# Designing a minibinder for a DUF697 domain-containing protein

The target is a DUF697 domain-containing protein from Candidatus Bathyarchaeota archaeon.

Target sequence: MEELELARKRLMEKLHASPEIAPPVRQAFEMLAGATVGHRISKYGVKFGLVPALKATGVPMLRDYADQISRGIVGGISAALLFALRGKWSRIIAWGALFENVEAAINYIEAMIPV

Starting binder: DELEEIAKYMTEIAEELFELIKIAEKKLEKKGLGDDPENKPKLKVAYLMALGFLAVAQAGRAIALN

Modelled complex:
Amino acid sequence: MEELELARKRLMEKLHASPEIAPPVRQAFEMLAGATVGHRISKYGVKFGLVPALKATGVPMLRDYADQISRGIVGGISAALLFALRGKWSRIIAWGALFENVEAAINYIEAMIPV
Amino acid sequence: DELEEIAKYMTEIAEELFELIKIAEKKLEKKGLGDDPENKPKLKVAYLMALGFLAVAQAGRAIALN
């Protein structure tokens, strides 16, 4: 349990440490706003779009792990957008979407461990 | 430069995800749950997610070096 908590804390610290994306105080506010938008786009896009689509395929692996696979897809797209997009707001939104999927992955991994 | 910093960030995230998965795997083994038919696919999916993040980071790094 202590090892898992330390690993989670380190991952969250690295996730928050983004000097190229989150510069001075003014941009911290802008980052909060844009990241929230990206976070919500990812959360609802997975819940109402990708998860139902993967379950509809009927493939057992896709059906049974639709949320986790959707998180990988959206997380990967968000990461790719960080490389591809040049606009400040679009990059902050992509970062927010990435953050949400990394959080989902952490929660998935932690949920595997019985108390 | 900026692309390389993003690639480093993504690589570090992927590496920390791998570490977290290894810790979870060790805890499952200690509780005798590592061979559970339900837990093996869950671990495989978790490793695939982390590999996906790493693959994007490596592809981005390759693009940045061009």

All structures and binding outcomes here are computer predictions, not measurements.

## Candidate 1

Binder E2 forms a salt bridge with target R91, while binder K26 has no steady contact. What do the replacements E2R and K26R do?

Result: Predicted binding is improved, and this becomes the working design. R2 lies against target E20, though near the like-charged R91, and R26 pairs with target E3. Both arginines meet acidic partners, so either may contribute.

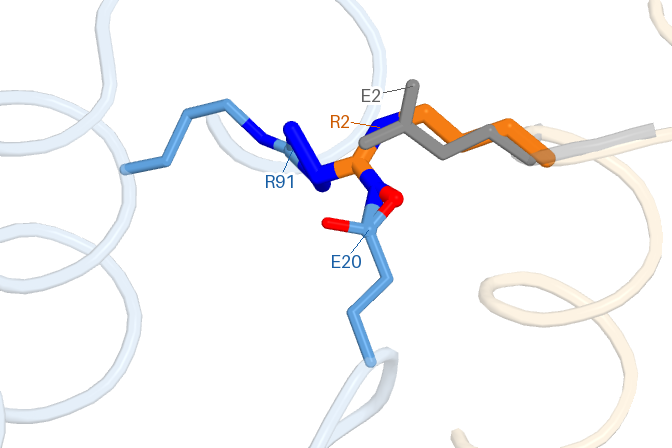
E2R beside target E20 and R91, with the old side chain gray, the new one orange and target residues blue. Here and below, any dashes link polar atoms that lie close in one sampled model; the discussion ignores those that don't recur across predictions.

## Candidate 2

Binder P41 grazes target Y65, and binder A46 rests on target Y108. How do P41Y and A46S fare?

Result: Predicted binding is essentially unchanged, so neither is kept. Y41 packs against target Y65, but S46 only brushes Y108, and binder K42 loses its hydrogen bond there. Gains and losses may cancel.

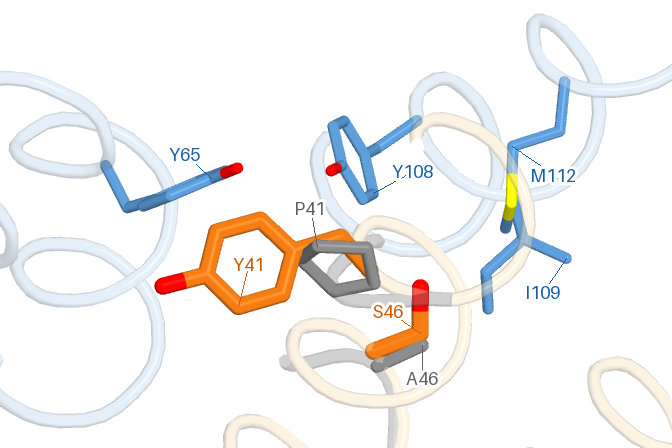
A46S and P41Y with target Y65, Y108, I109 and M112.

## Candidate 3

Binder R2 touches target E20, and binder G60 skims target F83. What follows from R2Q and G60L?

Result: The candidate ranks far lower. Q2 leaves target E20, L60 finds no steady partner, and binder I6 and A7 lose contact with target L82 and F83, respectively. Lost charge or added bulk could be unsettling this end.

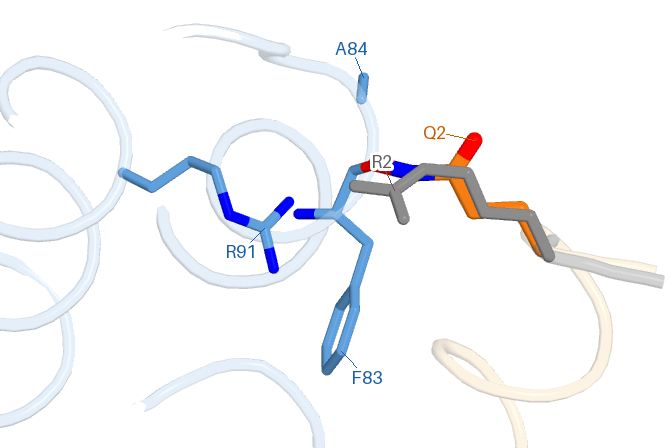
R2Q with target F83, A84 and R91, the old binder laid onto the new pose.

## Candidate 4

Binder M10 contacts target A79 and L98; binder F53 covers target G75, L98 and V102. What about M10I and F53I?

Result: The pair is expected to help and enters the working design. I10 keeps target A79, I53 meets target G75 and G76, and binder A57 now reaches A79. Compact hydrophobic side chains may let this glycine-rich target helix approach more closely.

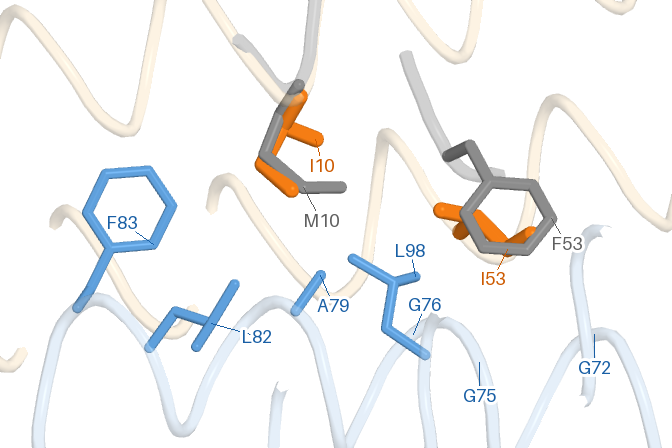
F53I and M10I near target G75, G76, A79 and L98.

## Candidate 5

Binder I13 touches target L15 and V102; binder E16, target R10, L11 and K14; binder I23, target E3 and L4; and binder V45, target Y65, Q68 and Y108. How do I13V, E16R, I23S and V45S fare?

Result: The calculation strongly disfavors them and finds no reliable placement for the binder. Shrinking three hydrophobic side chains while putting arginine beside basic target residues could explain this.

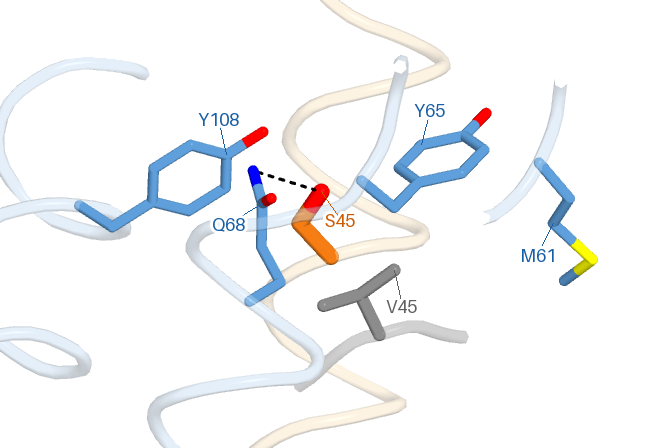
V45S with target M61, Y65, Q68 and Y108.

## Candidate 6

Binder K31 hydrogen-bonds to the backbone of target P114 and V115, and binder A46 sits against target Y108. What happens with K31E and A46K?

Result: By the model, binding is much less likely, and the binder's position is uncertain. Glutamate cannot donate lysine's hydrogen bonds, and lysine may not fit where alanine sits.

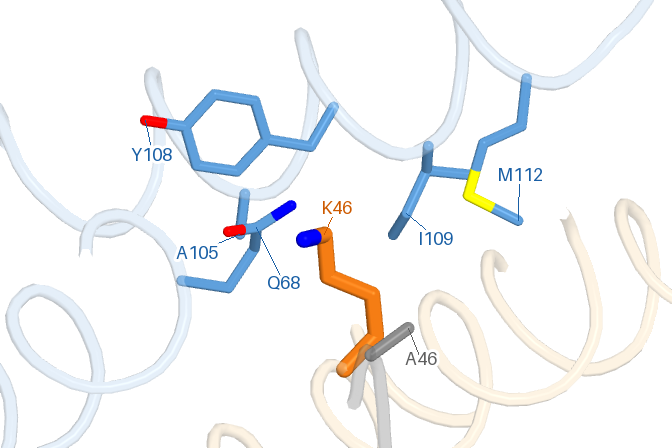
A46K among target Q68, A105, Y108, I109 and M112.

## Candidate 7

Binder L3 touches target F83; binder I10, target A79; and binder L20, target L4, A7, I106 and I109. Binder G52 grazes target G72 and G76. What do L3D, I10L, L20A and G52S do?

Result: This candidate ranks higher and becomes the working design. S52 hydrogen-bonds to the backbone of both target glycines, L10 joins D3 on target F83, and binder R2 forms a salt bridge with target E20. These gains may outweigh the lost packing at A20, which retains only target I109.

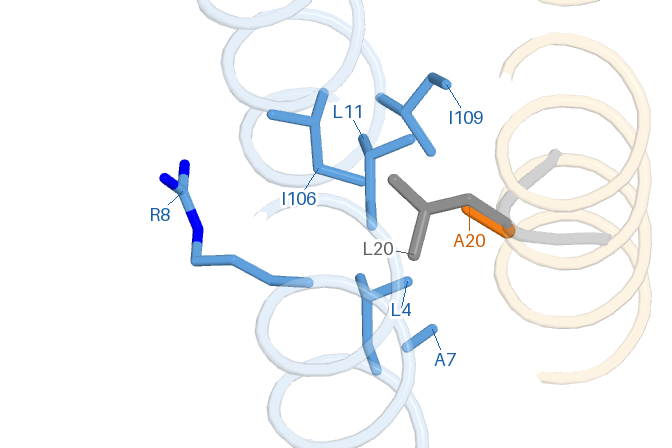
L20A with target L4, A7, I106 and I109.

## Candidate 8

Binder R2 pairs with target E20 and hydrogen-bonds to the backbone around target L82. Binder Y9 hydrogen-bonds to target W95 and the L15 backbone. How do R2E and Y9F compare?

Result: Predicted binding is reduced. E2 pairs with target R91 but sits near the like-charged E20. F9 still packs well but lacks tyrosine's hydroxyl. Lost hydrogen bonds at either position may be responsible.

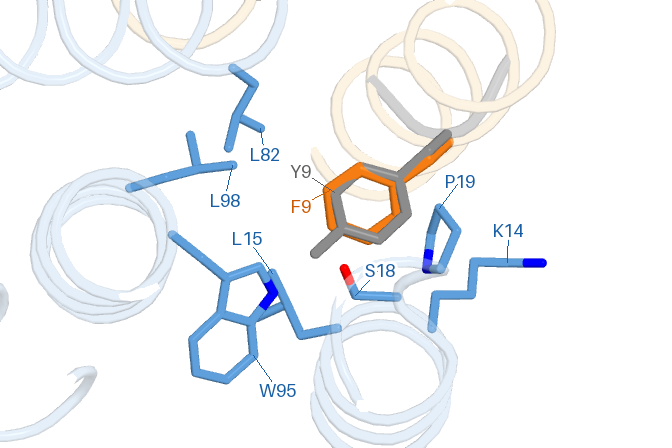
Y9F among target L15, S18, P19, W95 and L98.

## Candidate 9

Binder R2 and R26 pair with target E20 and E3, respectively. Binder A20 touches target I109, and binder V56 covers target G76, A79, A80 and F83. What about R2E, A20M, R26K and V56G?

Result: The combination is expected to hurt. M20 gains broad packing and E2 pairs with target R91, but both arginine salt bridges disappear and G56 hardly reaches the target. The losses probably dominate.

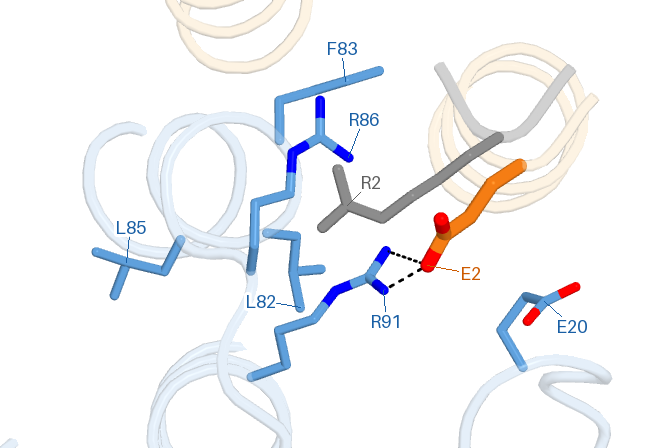
R2E near target E20, L85, R86 and R91.

## Candidate 10

Binder I13 nestles among target L11, K14, L15 and V102, while binder A24 touches target I113. What follows from I13L and A24F?

Result: Predicted binding is sharply reduced, with no dependable bound arrangement. Position 13 may need isoleucine's particular shape, or phenylalanine may crowd target I113.

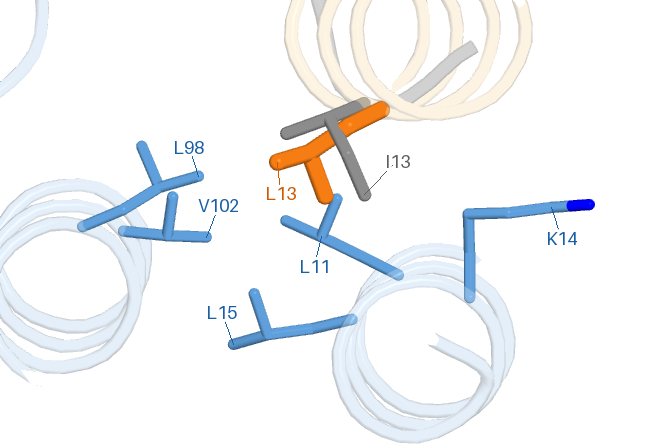
I13L with target L11, K14, L15 and V102.

## Candidate 11

Binder R2 pairs with target E20, and binder E12 with target K14. Binder L10 touches target A79 and F83, and binder P41 target Y65. How do R2N, L10M, E12I and P41S fare?

Result: They rank far lower. M10 keeps both partners, but N2, I12 and S41 make little or no contact, and binder Y9 leaves target L15. Binder D3 gains salt bridges to target R86 and R91, apparently too little compensation.

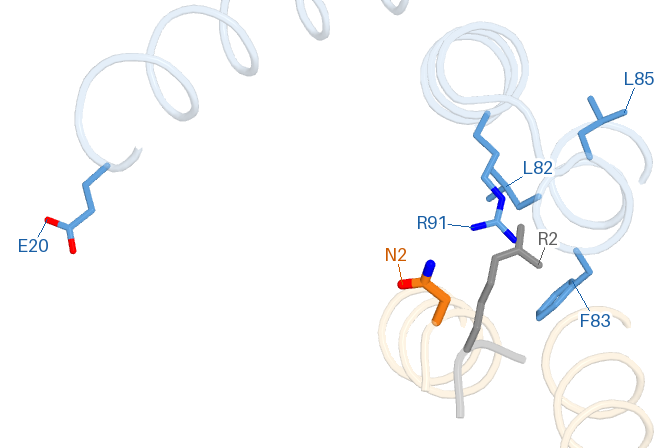
R2N beside target E20, L82, L85 and R91.

## Candidate 12

Binder E16 pairs with target R10; binder L17 touches target L11, V102, A105 and I106; binder I23 meets target E3 and L4; and binder R61 grazes target F83. What do E16W, L17F, I23N and R61W do?

Result: They are expected to hurt greatly, and the model cannot place the binder with confidence. Crowding around target L11 and the lost salt bridge are plausible causes.

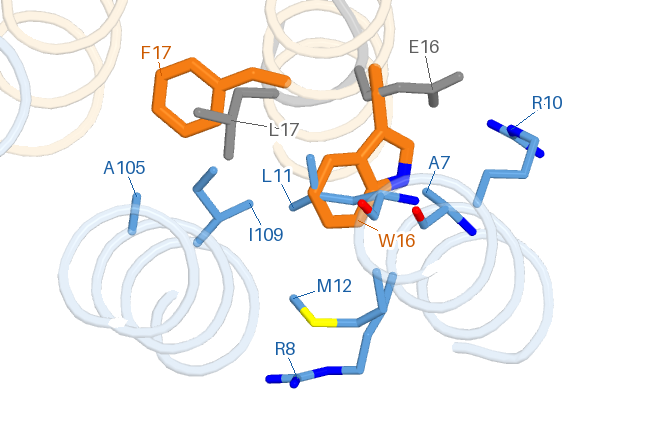
L17F and E16W near target R10, L11 and A105, the variant laid onto the earlier design's pose.

## Candidate 13

Binder R2 and E16 pair with target E20 and R10, respectively. Binder I6 touches target E20, L82 and F83, and binder A46 target Y108. What happens with R2E, I6L, E16R and A46R?

Result: The calculation heavily disfavors this candidate, leaving its placement unresolved. Two charge reversals threaten salt bridges, and a long side chain again occupies position 46, but no single cause is isolated.

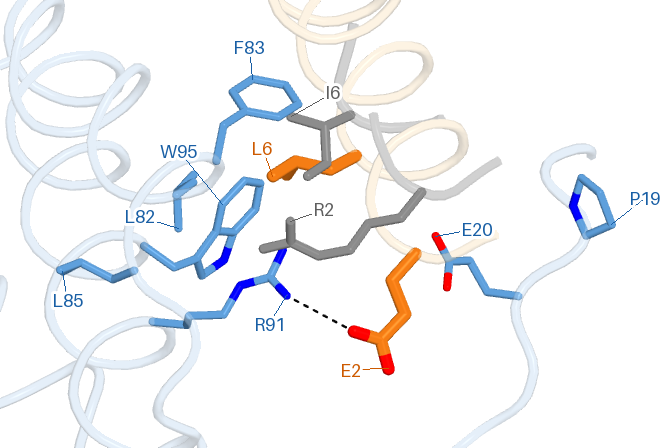
R2E and I6L with target E20, L82, F83 and R91.

## Candidate 14

Binder E4 and L48 have no steady contacts. Binder A20 touches target I109, and binder K31 hydrogen-bonds to the target P114 backbone. How do E4L, A20M, K31R and L48F fare?

Result: The calculation favors them, and all four join the working design. M20 spans target L4, A7, R8, I106 and I109, while F48 reaches target I69 and G72. R31 keeps the hydrogen bond, and binder L4 still has no steady partner. Added packing is the likely benefit, though A20M also appears in the lower-ranked candidate 9.

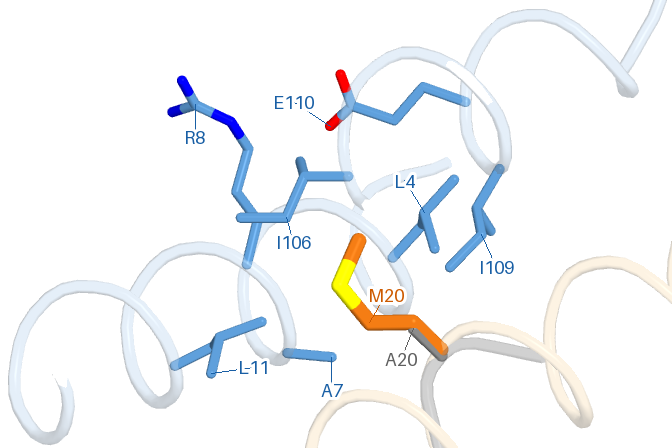
A20M among target L4, A7, R8, I106 and I109.

## Candidate 15

Binder R2 and R26 pair with target E20 and E3, respectively. Binder L10 contacts target A79, F83 and L98, and binder I21 target I109. What about R2E, L10M, I21A and R26K?

Result: The model makes binding less likely. E2 trades target E20 for R91, K26 loses its partner, M10 loses target L98, and A21 only brushes I109. Several weakened contacts probably add up.

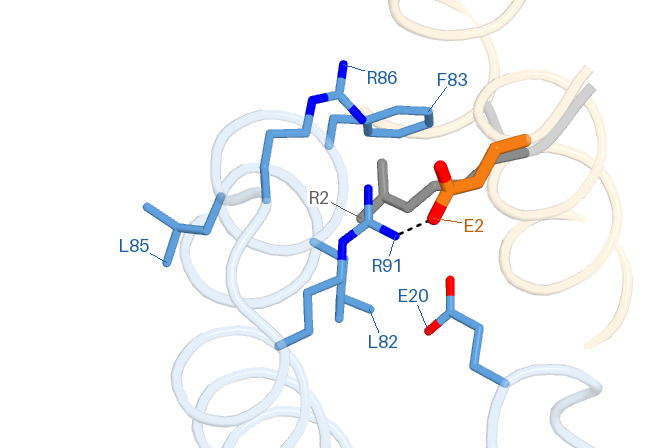
R2E with target E20, L82, R86 and R91.

## Candidate 16

Binder I23 lies against target E3 and L4, and binder K27 against target I113. What follows from I23F and K27Q?

Result: The candidate ranks about level, so the working design stays. F23 keeps its partners and adds target I113, which Q27 also touches. This edge seems to tolerate a ring without clearly benefiting.

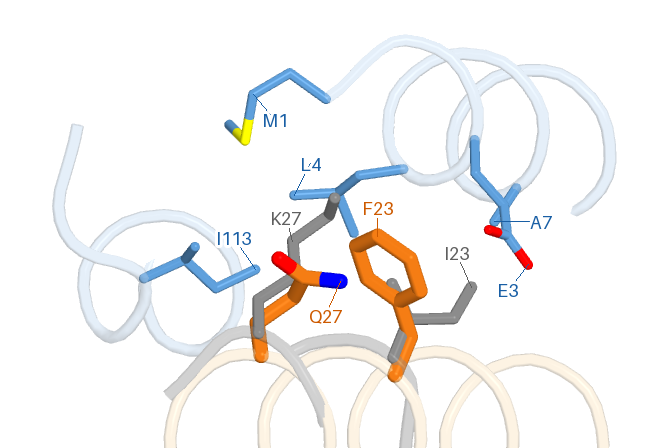
I23F and K27Q near target E3, L4 and I113.

## Candidate 17

Binder M20 packs between target L4, A7, R8, I106 and I109, while binder G60 skims target F83. What do M20F and G60H do?

Result: Predicted binding is greatly reduced. F20 adds target E110 and H60 presses on F83, but binder I13 loses target L11 and V102. Either ring may wedge the helices apart.

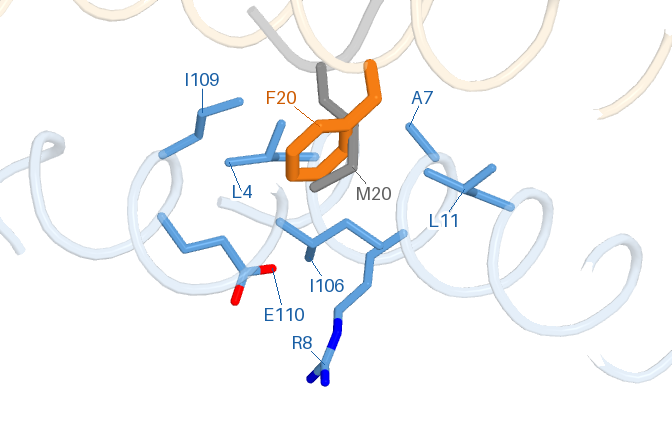
M20F with target L4, A7, I106, I109 and E110.

## Candidate 18

Binder L17 touches target L11; binder L43, target M112; binder F48, target I69 and G72; and binder I53, target L98. How do L17Y, L43W, F48M and I53H fare?

Result: They rank much lower. Y17 shifts to target A105 and I109, H53 moves to target G75, W43 keeps M112, and M48 loses steady contact. Polar rings may suit this greasy core poorly.

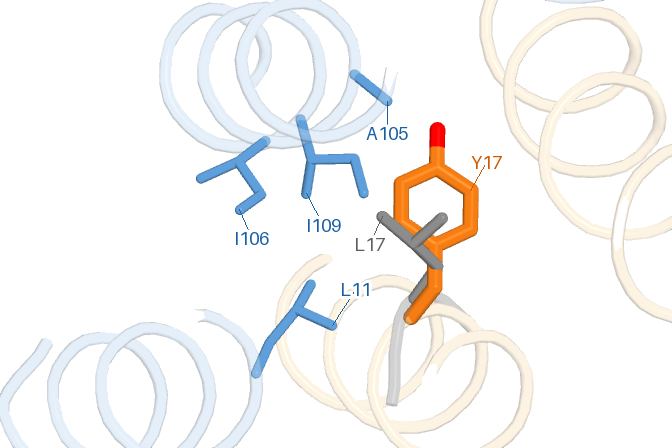
L17Y with target L11, A105, I106 and I109.

## The final design

Candidate 14 is the best overall, ranking far above the start with a confidently predicted interface. It carries E2R, L3D, E4L, M10L, L20M, K26R, K31R, L48F, G52S and F53I.

Final sequence: DRDLEIAKYLTEIAEELFEMIKIAERKLEKRGLGDDPENKPKLKVAYFMALSILAVAQAGRAIALN

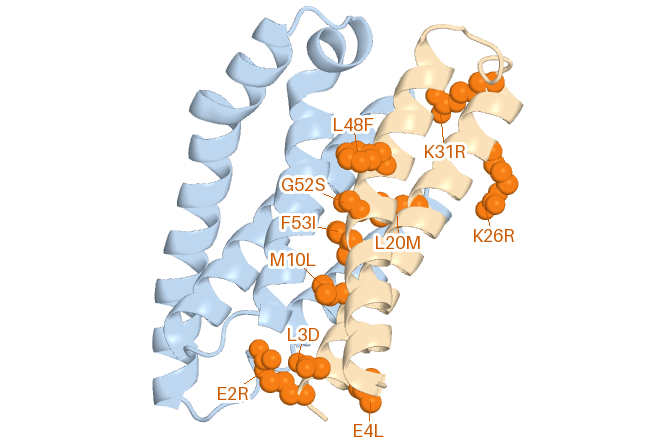
The final complex, with the target pale blue, the binder pale orange and changed side chains as orange spheres.

## What this target wants

The predictions favor a hydrophobic core of moderately sized side chains. Binder I6 and L10 cover the target F83 region, I13 and L17 meet target L11, and flexible M20 and I21 reach target I109. On the binder's second helix, F48, I53 and V56 supply packing, while small, polar S52 hydrogen-bonds to the target G72 backbone.

Around this core, they favor binder arginines at 2 and 26 for target E20 and E3, and binder glutamates at 12 and 16 for target K14 and R10. Binder Y9 and R31 add hydrogen bonds to the target backbone.

The predictions disfavor candidates that remove these charges, alter binder I13, put rings at binder 17, 20 or 24, lengthen binder A46 to lysine or arginine, or enlarge binder G60. Every replacement is tested alongside others, so these position-level preferences remain inferences.